Side-chain chemistry of a nanobody against a ketosteroid isomerase-like protein

The site on this ketosteroid isomerase-like protein from Actinomycetes posed a mixed chemical problem: a binder had to cover hydrophobic helical surfaces while accommodating the charged side chains and exposed backbone around them. Structures and binding changes alike were computed, not measured in a laboratory.

Target sequence: MSGGIEAVADRFFAAVSTGDVETLEAIYRDDVAVWHNYDDVSQSKAESIRLLGWLTRKVGPLNYVEVRRLVLADGFIQQHVVEVAAAAGDPIRMPAMLRVYCDAEQVSRIEEYVDPTPINSLIPAT

Starting nanobody: EVQLVESGGGLVQPGGSLRLSCAASGRMISFLILAWYRQAPGKGRELVAGIGPLEDTGYADSVKGRFTISRDNAKNTLYLQMNSLRPEDTAVYYCAAFVGFSPKILQIPARYFHYWGQGTLVTVSS

Predicted starting complex, target first:
């Protein structure tokens, strides 16, 4: 069992799921970089935490299902589906893949590949 | 799917003002990063101003202090207030929308913006 990296991964996704700012502050290295395929922009620690806090307040918890994780020497790769509760009907589903760089204590870089557009269906147009 | 329609362009004298509007339909703009771009004859398209879902704004150096981007989520409309207009501001102005979560709205390359309006012409001339 890859205890340290698996533990960091579990703690990280639990914190992201609910927008747990205090835990994210502890898990992120101060110089962490968070990148997404959809903007090709590198977010700082403060920027990432602010966005995740805002997102979970806006849409509720992010639930991770269909998790498949591959542990590496310098972090992990994880495939999962992000589910967000909808007011009616089935959850909104966003399949994602992440390359996370971390040691047994902290995350230093995240590269996430996801299509975020399904989340916009939670808010109707006027 | 998001549809964007600009209005408010026209002919104005140097030093004058115009207010551009961008009416959105299909989805609420509250989750979107929205931007105004402009394209002068014979030139490339350039970012003018952007506004994100966290209410952060950004401006190209050439328009800072003269232009103000804003949005009205209840009317699903983006605005650009343009004051102290100059002949160099003459261009077709485009509204654009980006689906995703990014804190660095001025750094998102134009190719990542998913939706674009048809443009509205602003001419600044004596």
């Amino acid at each position: 069992m890859s205890g340290g990296i698996e533990a960091v991964a579990d703690r990280f996704f639990a914190a992201v799921s609910t927008g747990d700012v205090e835990t994210l502050e502890a898990i992120y290295r101060d110089d962490v970089a968070v990148w997404h395929n959809y903007d090709d922009v590198s977010q700082s620690k403060a920027e990432s935490i602010r966005l995740l806090g805002w997102l979970t307040r806006k849409v509720g918890p992010l639930n991770y299902v269909e998790v498949r994780r591959l542990v590496l020497a310098d972090g992990f790769i994880q495939q999962h589906v992000v589910e967000v509760a909808a007011a009616a009907g089935d959850p909104i589903r966003m399949p994602a893949m992440l390359r996370v760089y971390c040691d047994a204590e902290q995350v230093s870089r995240i590269e996430e590949y996801v299509d975020p557009t399904p989340i916009n269906s939670l808010i109707p147009a006027t | 799917e998001v549809q964007l329609v600009e209005s408010g362009g026209g002919l104005v004298q140097p030093g004058g003002s115009l207010r551009l509007s961008c009416a959105a339909s299909g989805r609420m703009i509250s989750f979107l990063i929205l931007a105004w771009y402009r394209q002068a004859p014979g030139k490339g398209r350039e970012l003018v101003a952007g506004i994100g879902p966290l209410e952060d704004t950004g401006y190209a150096d050439s328009v800072k202090g003269r232009f103000t981007i804003s949005r009205d989520n209840a009317k699903n409309t983006l605005y650009l207030q343009m004051n102290s207009l100059r002949p160099e501001d003459t261009a077709v102005y485009y509204c654009a929308a980006f689906v995703g979560f990014s804190p660095k709205i001025l750094q998102i390359p134009a190719r990542y913006f998913h939706y674009w309006g048809q443009g509205t012409l602003v001419t600044v001339s004596s």

Numbering runs sequentially along each chain and follows no antibody scheme. Each trial was compared with the reference, the best design up to that point, beginning with the starting nanobody.

Trial 1 made Phe101Ile in the binder's CDR3, where phenylalanine lay against target Trp54, Leu55 and Ile119, its backbone hydrogen-bonded to Tyr38 and Gln43. The substitution was predicted to destabilize the complex. Isoleucine touched target Leu51 and Leu55 but lost Trp54, Ile119 and the Gln43 bond, suggesting that a side chain branched near the backbone fitted poorly.

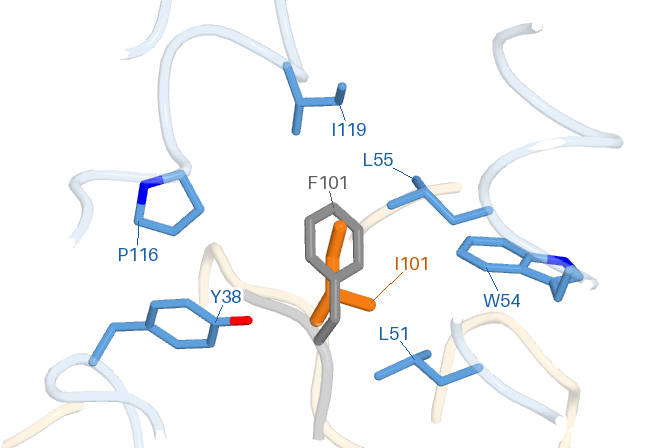
Phe101Ile, with the old side chain gray, the new one orange, and target residues including Tyr38, Trp54 and Leu55 blue. Each close-up shows one of several predicted models, with close polar atoms joined by dashes; the discussion ignores those that don't recur across predictions.

Trial 2 made Leu54Phe in CDR2, where leucine rested on target Arg50, Leu51 and Trp54. By prediction, this was probably a neutral change. Phenylalanine met the same residues, so the ring apparently added nothing useful, and leucine stayed.

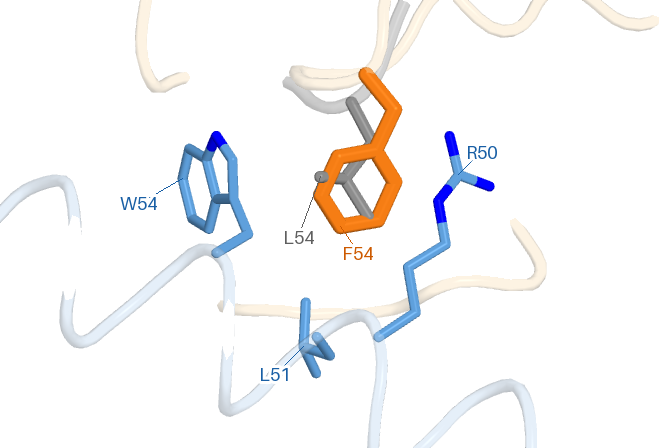
Leu54Phe beside target Arg50, Leu51 and Trp54.

Trial 3, Leu54Arg+Ser102Ala, replaced that leucine and a CDR3 serine that hydrogen-bonded to target Asp39. Predicted affinity declined steeply from the reference. The variant could not be placed reliably on the target. Repulsion from target Arg50 and loss of the serine hydroxyl were both plausible causes, but could not be separated.

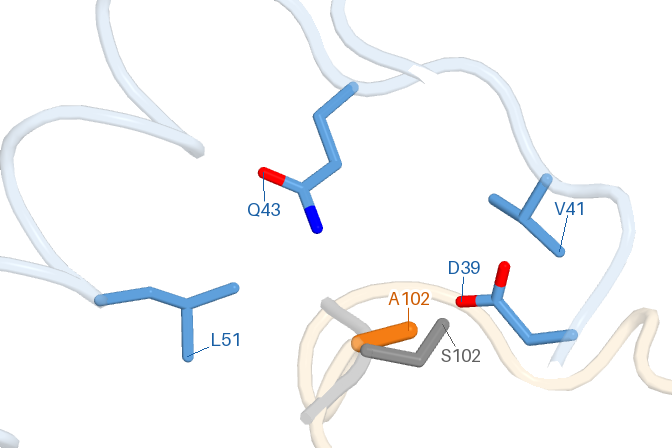
Ser102Ala laid onto the reference pose, near target Asp39, Val41 and Gln43.

Trial 4, Phe101Leu, returned to the ring lying on target Trp54, Leu55 and Ile119. This binder was predicted to match the reference, which kept phenylalanine. Leucine exchanged target Ile119 for Leu51 and, unlike isoleucine, preserved the Trp54 contact and the Gln43 bond. Shape seemed to matter more here than aromaticity.

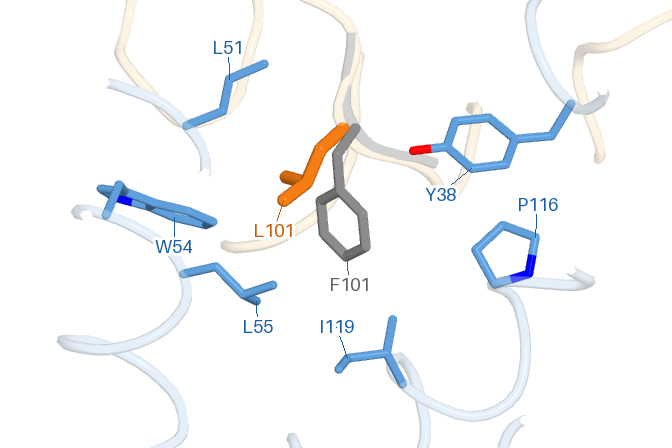
Phe101Leu among target Leu51, Trp54, Leu55 and Ile119.

Trial 5 made Phe98Arg in CDR3, replacing a ring that leaned on target Tyr38 and Asp39. Modelled stability was about unchanged, and the substitution was not kept. Arginine touched target Tyr38 and bonded to its backbone, but hydrogen bonds from binder Phe101 to target Tyr38 and binder Ser102 to target Asp39 disappeared, perhaps cancelling the gain.

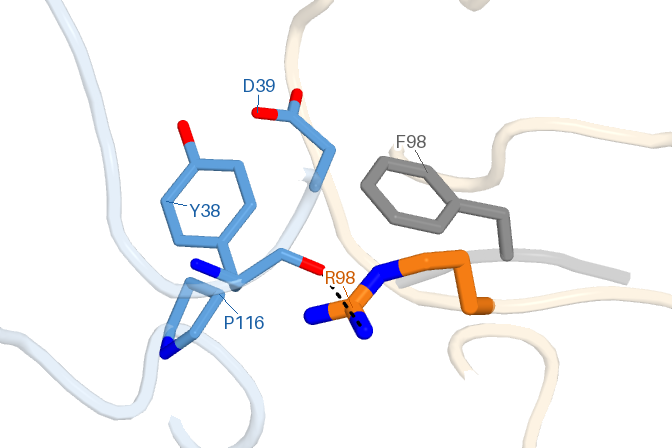
Phe98Arg beside target Tyr38, Asp39 and Pro116.

Trial 6, Met28Ser+Ile108Leu, changed a CDR1 methionine touching target Ile123 and Ala125 and a CDR3 isoleucine touching target Asp39. The prediction was for a probably better binder, and it became the reference. Serine retained target Ile123 and leucine retained Asp39. Binder Phe31 gained target Ile119, while target Leu51 passed from binder Pro103 to Phe101. The hydrophobic contacts may have settled more favorably, though neither substitution could be credited alone.

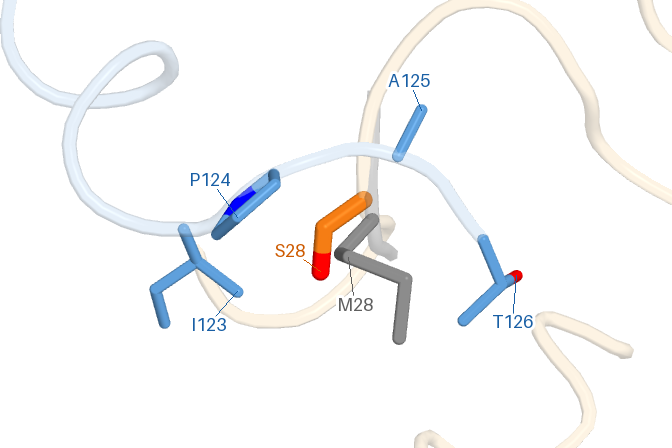
Met28Ser near target Ile123, Pro124 and Ala125.

Trial 7, Leu54Asp, put an acid where leucine met target Arg50, Leu51 and Trp54. Computed affinity declined from the reference. Aspartate formed a salt bridge with target Arg50 and still touched Trp54, but lost Leu51. The ion pair probably did not repay the cost of drawing a charge out of water against partly nonpolar surface.

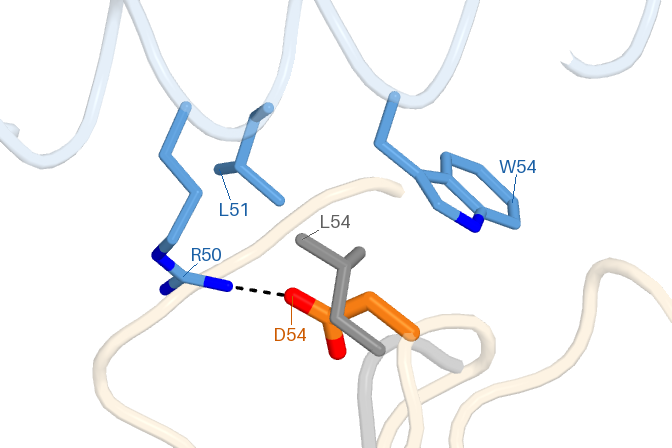
Leu54Asp beside target Arg50, Leu51 and Trp54.

Trial 8 made Gly100Arg at a CDR3 glycine that only grazed target Tyr38 and Pro116. This binder was predicted to underperform the reference. Arginine lay against both and formed a salt bridge with target Asp115, but neighboring binder Phe101 lost target Trp54 and its Gln43 bond, and binder Val99 lost target Thr117. The added bulk seemingly disturbed the loop.

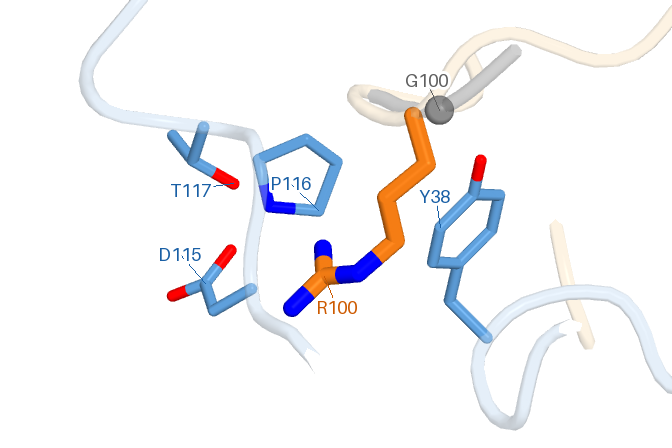
Gly100Arg near target Tyr38, Asp115 and Pro116.

Trial 9 made Arg27Tyr in CDR1, where the reference's arginine brushed target Ser121 and Ala125. The complex was predicted to be about as stable as before, so arginine stayed. Tyrosine contacted target Asn120, and the backbone of binder Ser28 bonded to that residue, without evident benefit.

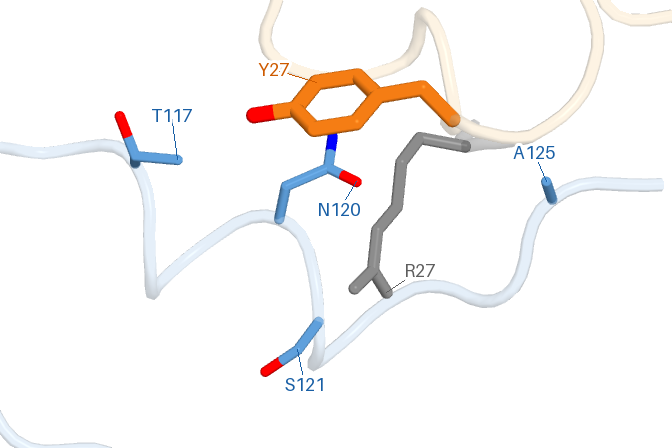
Arg27Tyr near target Asn120, Ser121 and Ala125.

Trial 10, Ser102Trp, replaced the serine bonded to target Asp39. As modelled, this was probably a worse binder. Tryptophan spread over target Asp39, Val41, Ser42, Gln43 and Glu47, but the Asp39 hydrogen bond vanished, as did links from binder Phe101 and Pro103 to target Gln43. Broader coverage apparently could not replace a precise polar fit.

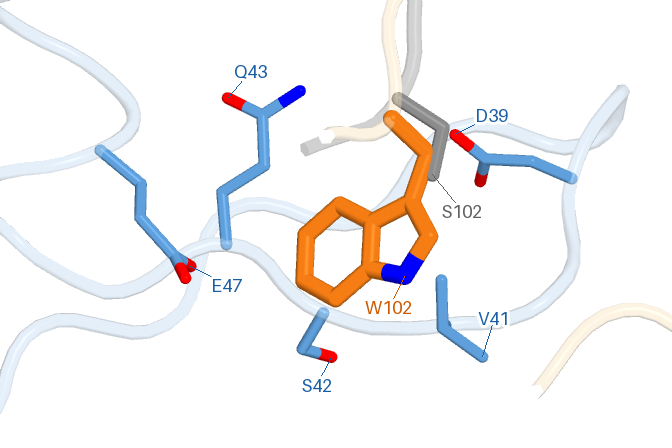
Ser102Trp among target Asp39, Val41, Gln43 and Glu47.

Trial 11 made Gln107Leu at a CDR3 glutamine in marginal contact with target Val41. Predicted affinity showed no real departure from the reference, and glutamine stayed. Leucine settled against that valine and the backbone of binder Leu54 bonded to target Arg50, contacts perhaps too peripheral to matter.

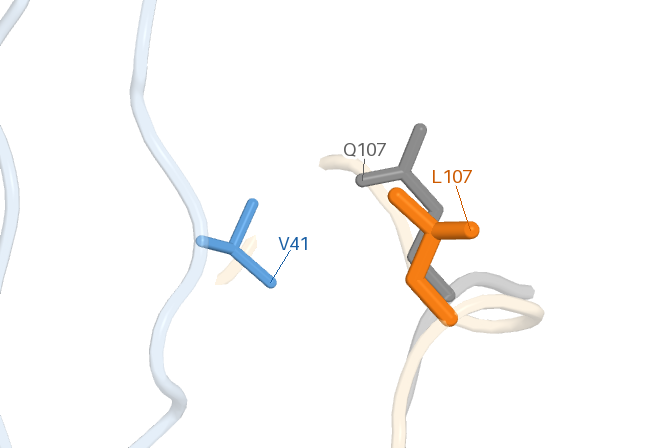
Gln107Leu beside target Val41.

Trial 12, Phe31Gly, removed a CDR1 ring that touched target Trp54, Lys58, Val59, Ile119 and Ile123. This binder was predicted to outbind the reference and replaced it. The glycine backbone and binder Arg27 both hydrogen-bonded to target Asn120. Binder Ser30 took over target Ile123 from binder Ser28 and bonded to the backbone of target Pro124. Despite its contacts, the ring may have held CDR1 away from these polar partners.

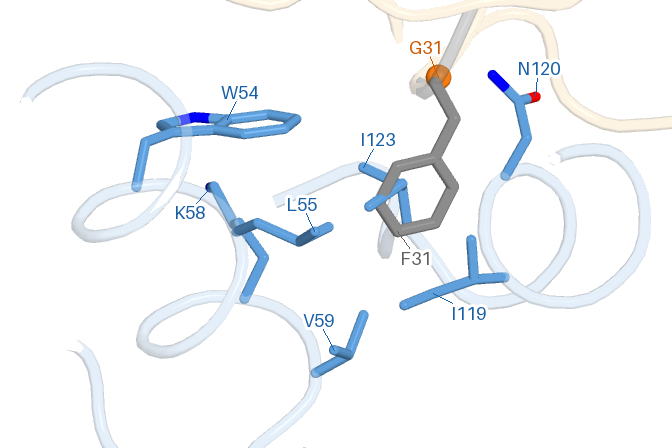
Phe31Gly near target Trp54, Lys58, Asn120 and Ile123.

Trial 13, Ser102Val, put a branched hydrocarbon in place of the serine facing target Asp39. It was predicted to destabilize the complex severely. No dependable bound arrangement emerged. Loss of the hydroxyl probably contributed, and since the larger tryptophan had cost less in an earlier reference, size alone was an unlikely explanation.

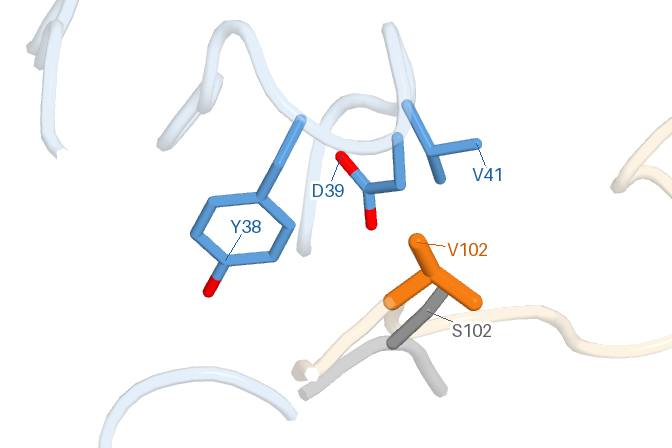
Ser102Val laid onto the reference pose, near target Tyr38, Asp39 and Val41.

Trial 14 made Pro109Gly at a CDR3 proline with no persistent target contact. The computed result was probably a worse binder. Glycine also stayed clear of the target, while binder Val99 gained target Pro116 and binder Tyr112 gained target Tyr38. These contacts did not explain the decline; proline may have stiffened the loop in a useful shape.

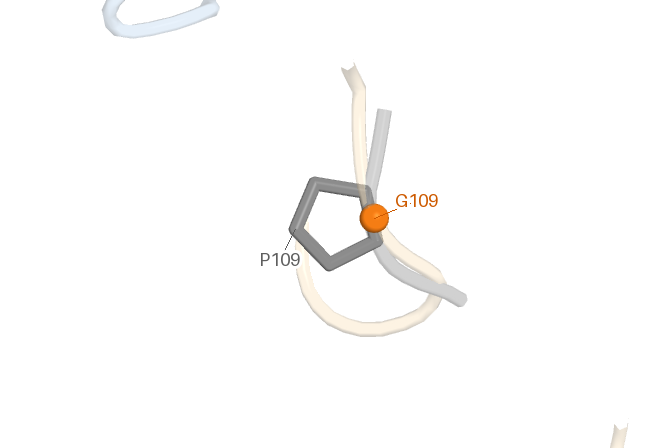
Pro109Gly, with no target residue near enough to be drawn.

Trial 15, Leu108Ile+Pro109Gly, removed the same proline and restored isoleucine where leucine touched target Asp39. Expected affinity fell far below the reference. Isoleucine only skimmed target Tyr38 and Asp40, and the glycine backbone bonded to Asp40. In CDR1, hydrogen bonds to target Asn120 and Ala125 were lost. The drop exceeded that for Pro109Gly alone, suggesting that leucine suited position 108 better, at least beside glycine.

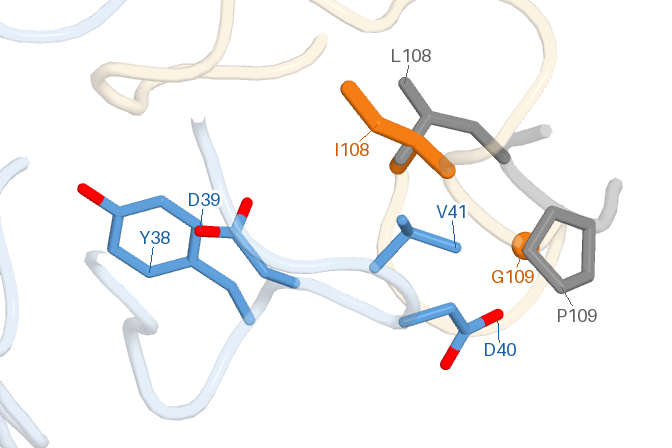
Leu108Ile+Pro109Gly near target Tyr38, Asp39 and Asp40.

Trial 16, Phe98Ala+Phe101Met, replaced one ring on target Tyr38 and Asp39 and another whose partners included target Leu51, Trp54, Leu55, Ile119 and Ile123. This binder was predicted to underperform the reference by a wide margin. Alanine made no lasting contact, and methionine kept only target Leu51 and Leu55, without the backbone hydrogen bonds. The thinner central interface was the likely cause, though each substitution's share was unknown.

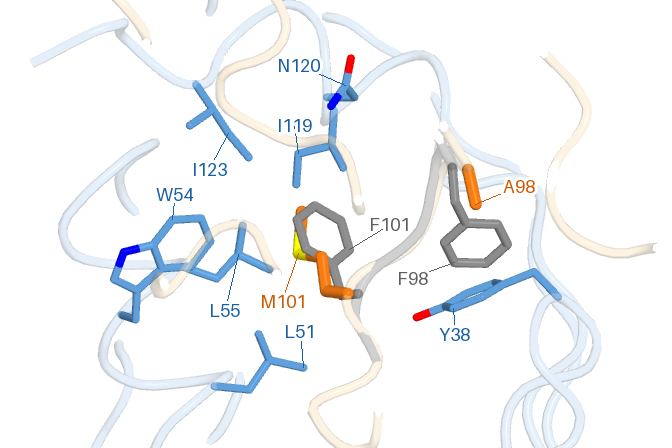
Phe98Ala+Phe101Met among target Tyr38, Leu51, Trp54, Leu55 and Ile119.

Trial 17, Ser30Val+Phe98Arg, changed a serine that touched target Ile123 and bonded to the backbone of Pro124 and Ala125, along with the ring on target Tyr38 and Asp39. The pair was predicted to destabilize the complex greatly. Valine kept target Ile123 and bonded through its backbone to Asn120, but the serine's bonds were gone, as was that from binder Arg27 to target Asn120. The new arginine again engaged target Tyr38. Because Phe98Arg had been neutral alone, the missing hydroxyl was the likelier cause, although that earlier trial used a different reference.

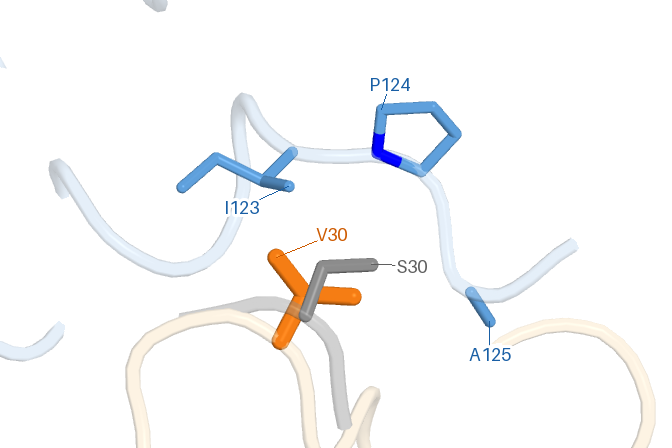
Ser30Val beside target Ile123, Pro124 and Ala125.

Trial 18 made Tyr112Lys in CDR3, where tyrosine lay against target Asp39 and Asp40. By prediction this was probably a better binder, and it became the reference. Lysine made only glancing contact with target Asn37 through Asp40. Binder Arg27 gained target Ser121, and binder Phe101 lost its bond to target Gln43. The contacts offered no clear explanation; a positive charge may have complemented the acidic loop even without a salt bridge.

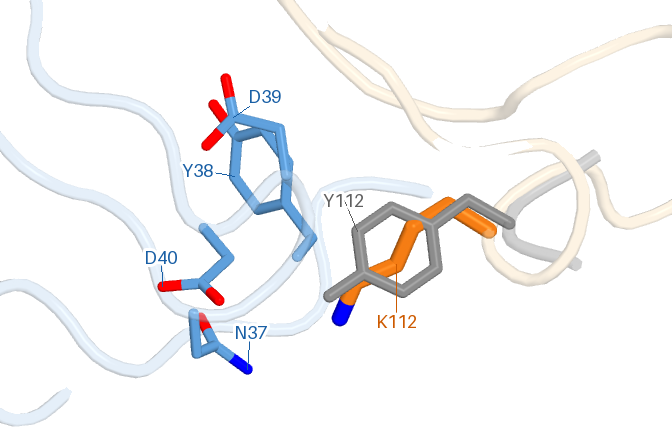
Tyr112Lys near target Asn37, Tyr38, Asp39 and Asp40.

The best design overall carried Met28Ser+Phe31Gly+Ile108Leu+Tyr112Lys. It was predicted to bind far better than the starting nanobody, and its interface was modelled with confidence.

Final nanobody: EVQLVESGGGLVQPGGSLRLSCAASGRSISGLILAWYRQAPGKGRELVAGIGPLEDTGYADSVKGRFTISRDNAKNTLYLQMNSLRPEDTAVYYCAAFVGFSPKILQLPARKFHYWGQGTLVTVSS

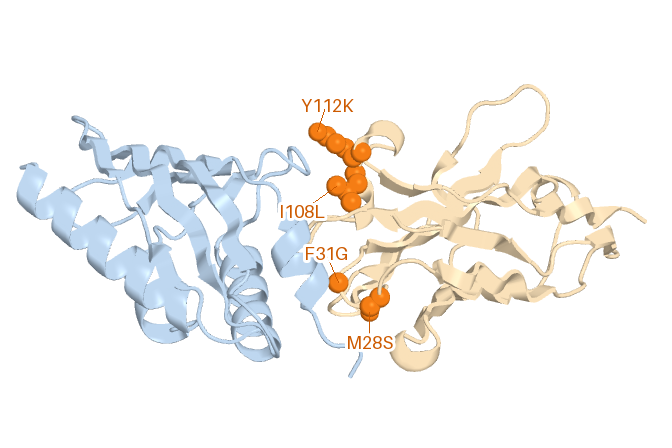
The whole final complex, with the target pale blue, the binder pale orange and the side chains that differ from the start as orange spheres.

The predictions favored an interface centered on CDR3. Binder Phe101 spanned the target's hydrophobic helices around Trp54 and Ile119; leucine was tolerated in its place, whereas isoleucine fared worse. Along the target's acidic loop, the preferred arrangement had binder Ser102 offering a hydroxyl to target Asp39, binder Phe98 and Leu108 lying against the loop, and binder Lys112 nearby. Binder Lys104, never varied, paired with target Glu47. Glycine at binder position 100 and proline at 109 were favored despite little direct contact, probably for loop shape.

In CDR1, the predictions favored small residues and hydrogen bonding, with binder Arg27, Ser30 and Gly31 engaging the target from Asn120 to Ala125. In CDR2, they favored a hydrophobic leucine or phenylalanine at binder position 54, while binder Asp56 supplied a salt bridge to target Arg50 in the final design. They argued against nonpolar replacements for binder Ser102, a bulky ring at binder position 31, removing the rings at 98 and 101 together, and adding salt bridges at the expense of existing hydrophobic contacts.